Side-chain substitutions in a minibinder against Cas6/Csy4

The binder covers a lysine-rich helical stretch of the bacterial type I-F CRISPR-associated endoribonuclease Cas6/Csy4, along with neighbouring strands and loops. It is a 66-residue minibinder that meets this surface with two helices. All structures and binding effects described here come from computation, and none is a laboratory measurement.

Target sequence: MNYFINIKLNPSKEIQENIWLNHLYTNFHKRLYDLKVDSIGVSFPKYRLKLGNVFRIHGSQTDLGMLQEVDWIKEPLKFCYISEISLVPDGVEYRTVSRIQTTMSQSKLKRLIKRGTIKDKDIKGYKAKLFQKSLDNPYVELTSMSNGQRHRRFIQFSKLQKNSIIGKFDTFGLSKIATVPWF

Starting binder sequence: NNMTPAERAFDEFLARLRAQEVRDAVRAFDELERQGLDDSPEAYARLFAEFNRKQEEAIAEFHRQQ

Residues numbered above 100 belong to the target, and the rest to the binder unless stated. Each step is made on, and compared with, the baseline, meaning the best design so far. Substitutions arrive together, so their individual roles are inferred.

Step 1. With tyrosine in place of Phe29, glutamate in place of Tyr44 and phenylalanine in place of Leu47, predicted binding is far weaker than for the starting design, which remains the baseline. The variant has no reliable pose. In the baseline, Phe29 and Leu47 both rest on target Phe131, and Tyr44 hydrogen-bonds to Lys127. A bulkier residue 47 or a charged residue 44 may disturb this cluster.

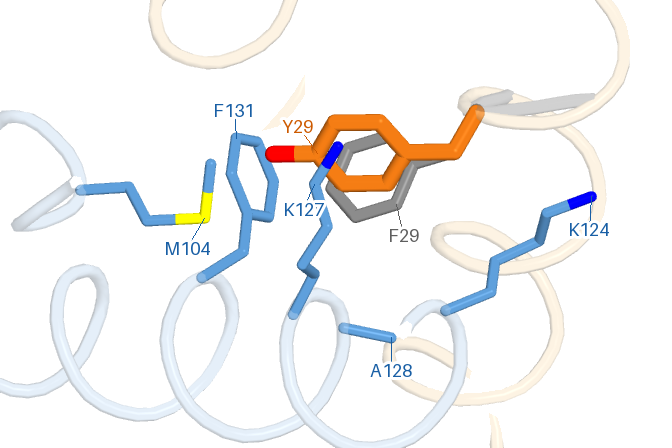
Tyrosine in place of Phe29, overlaid on the baseline pose near target Lys127 and Phe131, with the old side chain gray, the new one orange and target residues blue. These views use one predicted model apiece and draw its polar contacts as dashes; some don't hold up in repeat predictions, and the text doesn't count them.

Step 2. Asparagine in place of Asp39, serine in place of Asn52 and arginine in place of Gln55 together are predicted to enhance affinity. On the second helix, two marginal positions become engaged. Ser52 hydrogen-bonds to Arg152, while Arg55 lies along Leu135, hydrogen-bonds to its backbone and forms a salt bridge with Asp136. Arginine's long stem and charged tip plausibly suit these adjacent nonpolar and acidic residues. Asn39, in a loop, only grazes Gln106. All three are carried forward.

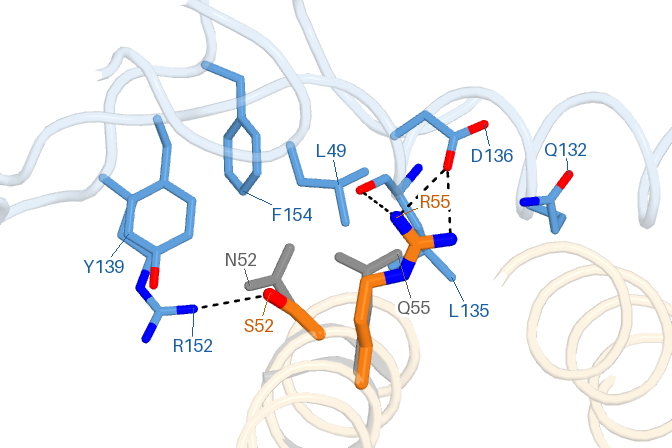
Arginine in place of Gln55 and serine in place of Asn52, with target Leu135, Asp136 and Arg152.

Step 3. As far as predicted binding goes, glutamine in place of both Val26 and Phe29, with tyrosine in place of Leu47, is strongly detrimental. The variant cannot be placed with confidence. Val26 normally touches Lys124, and Phe29 spreads across Lys127, Ala128 and Phe131. Removing that ring while adding bulk and a hydroxyl at 47 probably spoils the nonpolar fit.

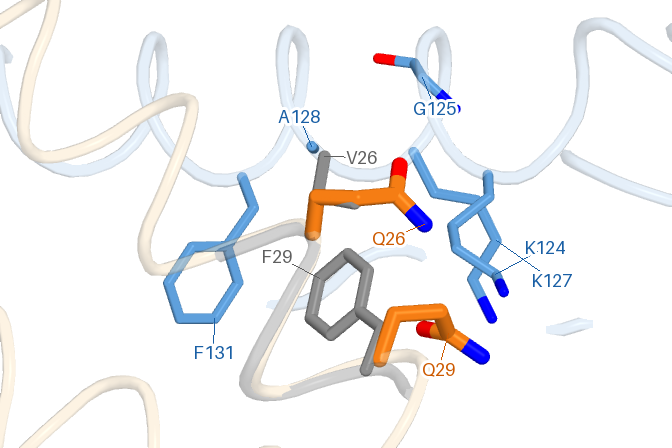
Glutamine in place of Phe29 and Val26, overlaid on the baseline pose near target Lys124, Ala128 and Phe131.

Step 4. For the variant with lysine in place of Glu21, leucine in place of Val26 and alanine in place of Tyr44, predicted affinity declines sharply. No dependable pose emerges. Alanine cannot reproduce the packing and hydrogen bond of Tyr44 with Lys127. Lys21, replacing a partner of Gln132, also brings positive charge toward an already basic helix, which may be unfavorable.

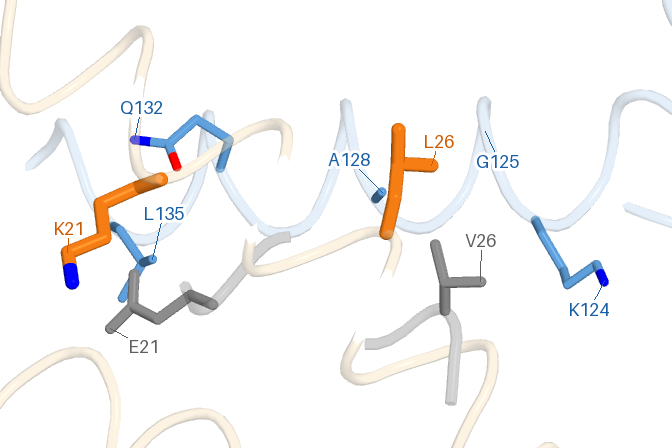
Leucine in place of Val26 and lysine in place of Glu21, with target Lys124, Gln132 and Leu135.

Step 5. With glutamate in place of Val26, methionine in place of Phe48 and glutamate in place of Arg53, modelled binding comes out stronger than the baseline's. Flexible Met48 keeps the ring's contacts with Phe131, Ser134, Leu135 and Phe154, and also reaches Thr102. Residue 26 shifts from Lys124 to Gly125 and Ala128, and Glu53 brushes Arg152, where Arg53 had no lasting partner. The added negative charge may complement the basic surface. This variant becomes the baseline.

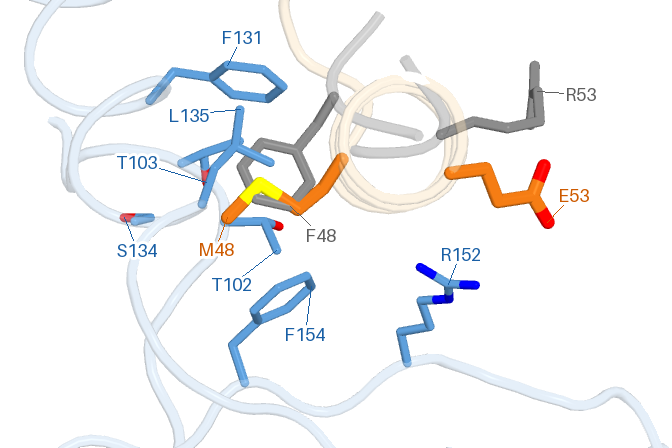
Methionine in place of Phe48 and glutamate in place of Arg53, with target Thr102, Phe131, Leu135 and Arg152.

Step 6. Putting histidine in place of Arg18, tyrosine in place of Glu21 and phenylalanine in place of Glu56 greatly lowers predicted affinity. The binding geometry becomes uncertain. The original residues tie Arg18 to Asp136, Glu21 to Gln132, and Glu56 to Tyr139 and Arg152. Exchanging them for rings probably gives up the salt bridges at 18 and 56.

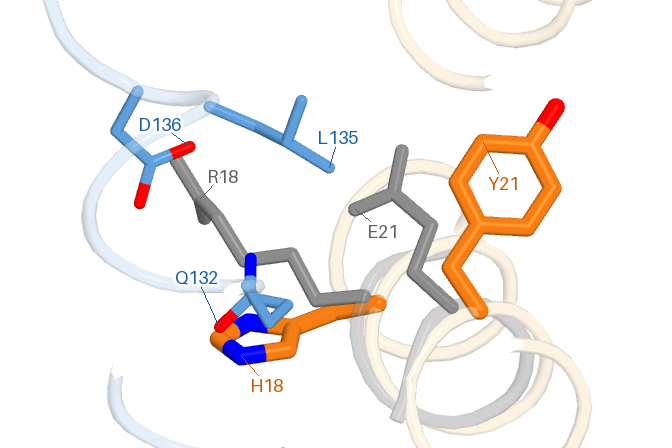
Histidine in place of Arg18 and tyrosine in place of Glu21, overlaid on the baseline pose near target Gln132 and Asp136.

Step 7. The variant with tyrosine in place of Phe29, isoleucine in place of Glu33 and lysine in place of Ala45 has decreased predicted affinity relative to the baseline. Tyr29 preserves the ring's packing and adds a hydrogen bond to the Lys127 backbone. However, Ile33 forfeits the salt bridge to Lys124, Lys45 finds no partner, and Tyr44 and Glu56 lose hydrogen bonds. The shift toward positive charge may contribute.

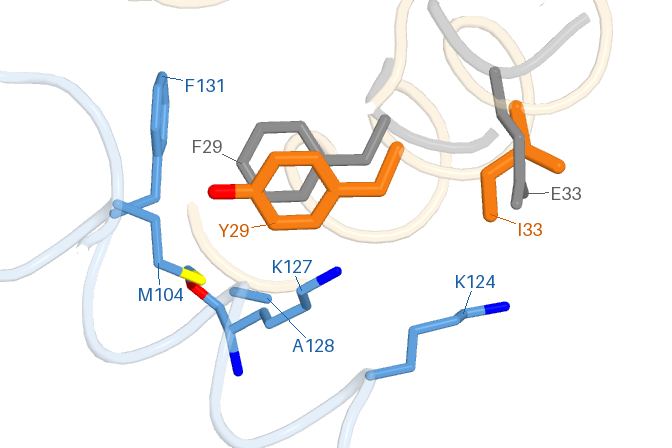
Tyrosine in place of Phe29 and isoleucine in place of Glu33, with target Lys124, Lys127 and Phe131.

Step 8. Lysine in place of Arg18, methionine in place of Glu21 and tryptophan in place of Ser52 are predicted to reduce affinity severely. The modelled pose is unreliable. Ser52 sits close against Arg152, where tryptophan may not fit. Lys18 keeps its charge but may engage Asp136 less well than arginine, and Met21 cannot be expected to keep the hydrogen bond to Gln132.

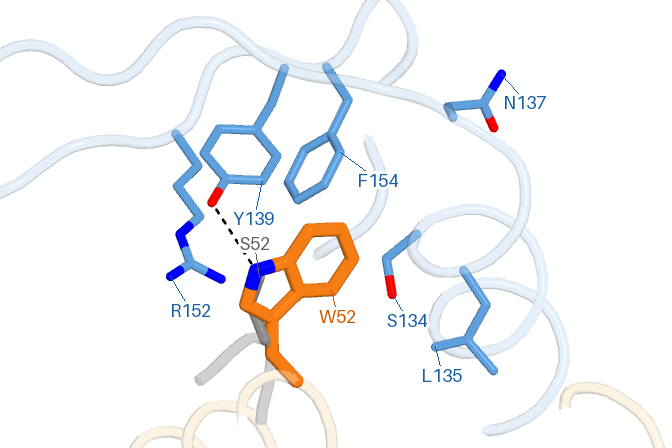
Tryptophan in place of Ser52, with target Leu135, Tyr139, Arg152 and Phe154.

Step 9. For predicted binding, phenylalanine in place of Glu21, tyrosine in place of Phe29 and asparagine in place of Ala49 are together about neutral, and the baseline stands. Phe21 stays against Leu135 without bonding to Gln132, Tyr29 retains the ring's contacts, and Asn49 hydrogen-bonds to the backbone of Arg150 and Arg152. These new bonds may offset those lost at 21, Tyr44 and Arg55. Neither Glu21 nor Phe29 appears irreplaceable.

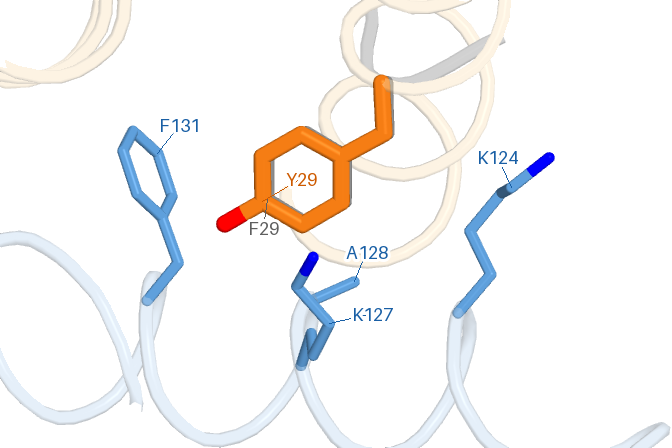
Tyrosine in place of Phe29, with target Lys124, Lys127, Ala128 and Phe131.

Step 10. Given asparagine in place of Tyr44, histidine in place of Arg55 and aspartate in place of Glu56, predicted affinity falls steeply. Asn44 loses touch with Thr103 and Lys127. His55 still holds Leu135 but not Asp136, and Asp56 leaves Tyr139 and Arg152 to pair with target Lys50. These shorter side chains seem unable to reach all their former partners.

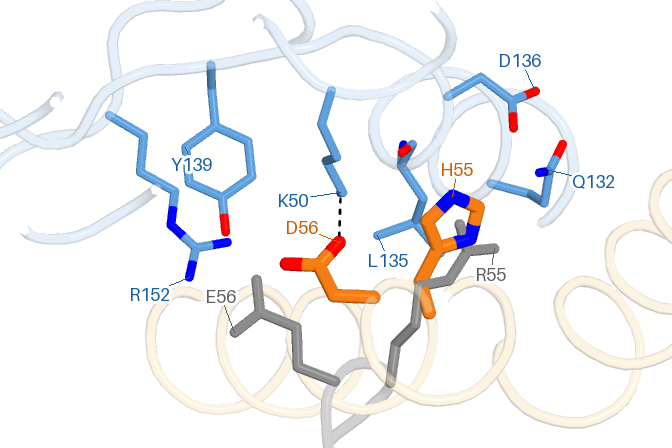
Histidine in place of Arg55 and aspartate in place of Glu56, with target Lys50, Asp136, Tyr139 and Arg152.

Step 11. With histidine in place of Leu47, glycine in place of Phe51 and glutamine in place of Arg55, computed binding is much weaker than the baseline's. No trustworthy pose is found. Glycine removes the ring that covers Phe131 and Leu135 and may loosen the helix. His47 puts polarity beside Phe131, and neutral Gln55 cannot form the Asp136 salt bridge.

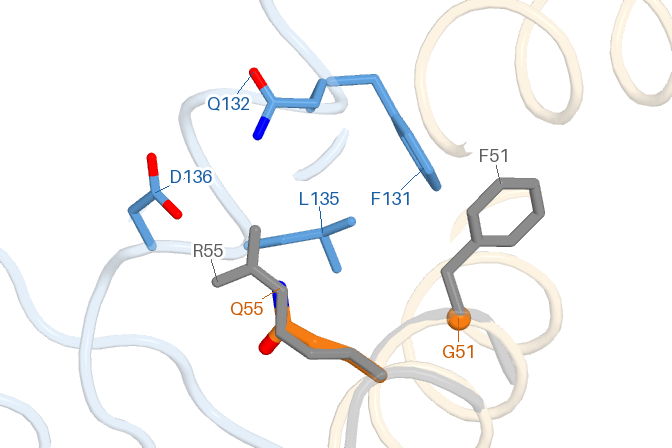
Glutamine in place of Arg55 and glycine in place of Phe51, overlaid on the baseline pose near target Phe131, Leu135 and Asp136.

Step 12. Introducing tyrosine in place of Arg18, aspartate in place of Glu21 and glutamine in place of Arg55 lowers predicted affinity by a wide margin. Tyr18 keeps only the packing on Gln132, while Asp21 and Gln55 merely skim Gln132 and Leu135. Asp136 loses both arginine partners, a likely cause of the decline.

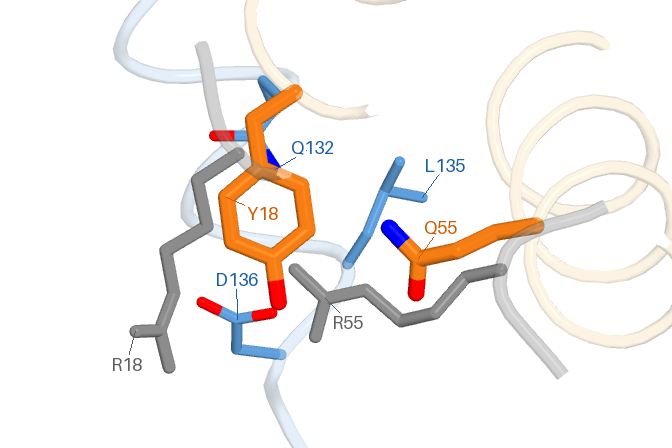
Glutamine in place of Arg55 and tyrosine in place of Arg18, with target Gln132, Leu135 and Asp136.

Step 13. The variant with glutamate in place of Arg27, methionine in place of Ala49 and serine in place of Glu56 shows increased predicted affinity over the baseline. Met49 lies against His151 and Arg152, extending what was a glancing contact. Ser56 gives up a salt bridge but hydrogen-bonds to both Tyr139 and Arg152, and Ser52 gains a backbone hydrogen bond to Arg152. Residue 27 has no steady contact before or after, so any effect is presumably indirect. All three are kept.

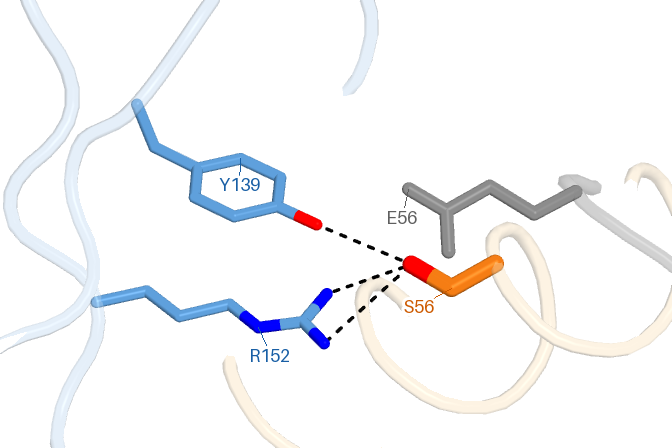
Serine in place of Glu56, with target Tyr139 and Arg152.

Step 14. Glutamate in place of Asp30, histidine in place of Ser52 and lysine in place of Arg55 are predicted to be strongly affinity-reducing. Glu30 loses the salt bridge to Lys124, although Glu33 takes one up. His52 trades its hydrogen bonds with Arg152 for packing on Leu135 and Tyr139. Lys55 still pairs with Asp136 but misses the Leu135 backbone. Preserving charge alone appears insufficient.

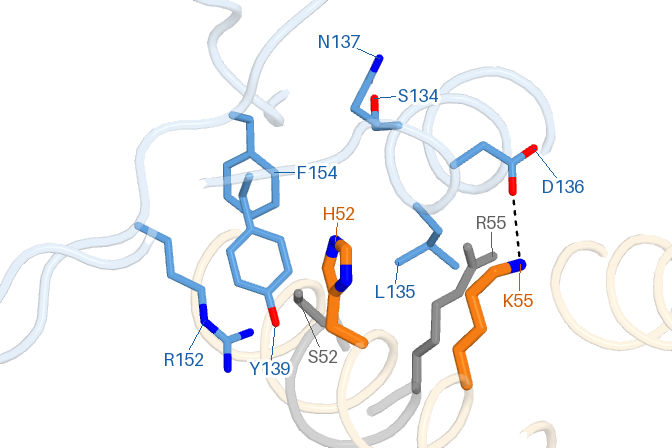
Histidine in place of Ser52 and lysine in place of Arg55, with target Leu135, Asp136, Tyr139 and Arg152.

Step 15. As far as modelled binding goes, arginine in place of Glu21, glutamine in place of Glu26 and alanine in place of Arg55 are highly detrimental. Ala55 no longer engages the target, and Gln26 slips from Lys124 toward Gly125. Arg21 keeps the glutamate's contacts and adds a salt bridge to Asp136, yet this does not compensate, suggesting that Arg55 supplies more than a charge.

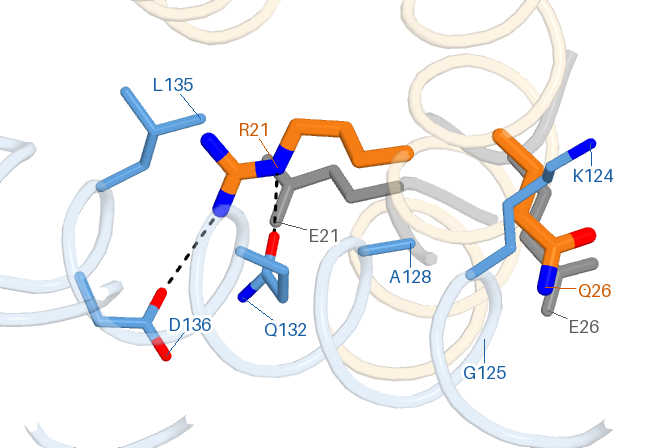
Arginine in place of Glu21 and glutamine in place of Glu26, with target Lys124, Gln132 and Asp136.

Step 16. For the variant with asparagine in place of Arg18, methionine in place of Leu47 and alanine in place of Glu53, predicted affinity drops substantially. Asn18 hydrogen-bonds to Gln132 but no longer reaches Asp136, and Ala53 abandons the salt bridge that Glu53 makes with Arg150 in the baseline. Met47 still touches Phe131, so the lost charge pairs are the likelier explanation.

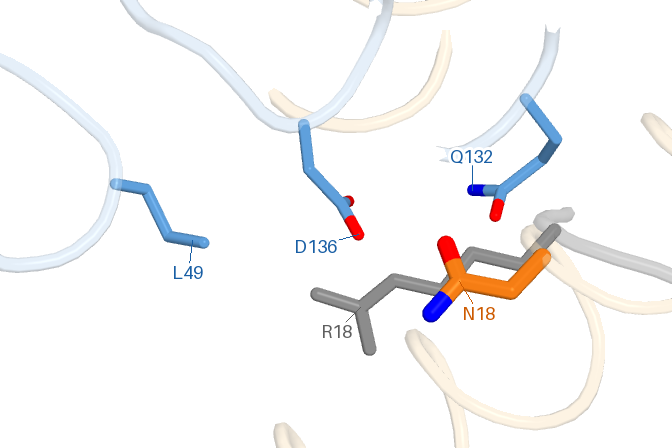
Asparagine in place of Arg18, with target Leu49, Gln132 and Asp136.

The best design is that of step 13, which combines the substitutions of steps 2, 5 and 13. Its interface is confidently modelled, and its predicted binding is far stronger than that of the starting design.

Final binder sequence: NNMTPAERAFDEFLARLRAQEVRDAEEAFDELERQGLDNSPEAYARLMMEFSEKRSEAIAEFHRQQ

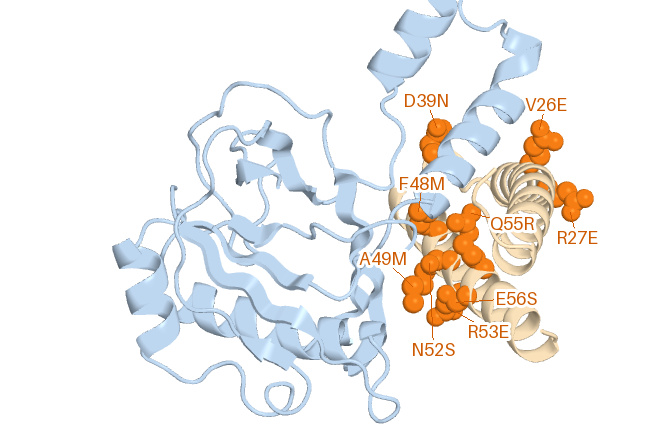
The final complex, with the target pale blue, the binder pale orange and side chains that differ from the start as orange spheres.

The predictions favor a nonpolar center over target Phe131 and Leu135, built from an aromatic ring at binder position 29, Leu47, Met48 and Phe51, with Tyr44 alongside at Lys127. They favor Arg18 and Arg55 facing Asp136, the small hydroxyl side chains of Ser52 and Ser56 at Arg152, and Met49 against His151 and Arg152. Acidic residues at 26, 30 and 53 appear to suit Lys124 and Arg150, while position 21 can accept phenylalanine as well as glutamate.

They disfavor bulky rings at 52, stripping nonpolar side chains from the center, and giving up acids that face the target's basic residues. Every variant replacing Arg18, Tyr44, Leu47 or Arg55 is predicted to bind far more weakly, so these are best retained, although none is tested alone.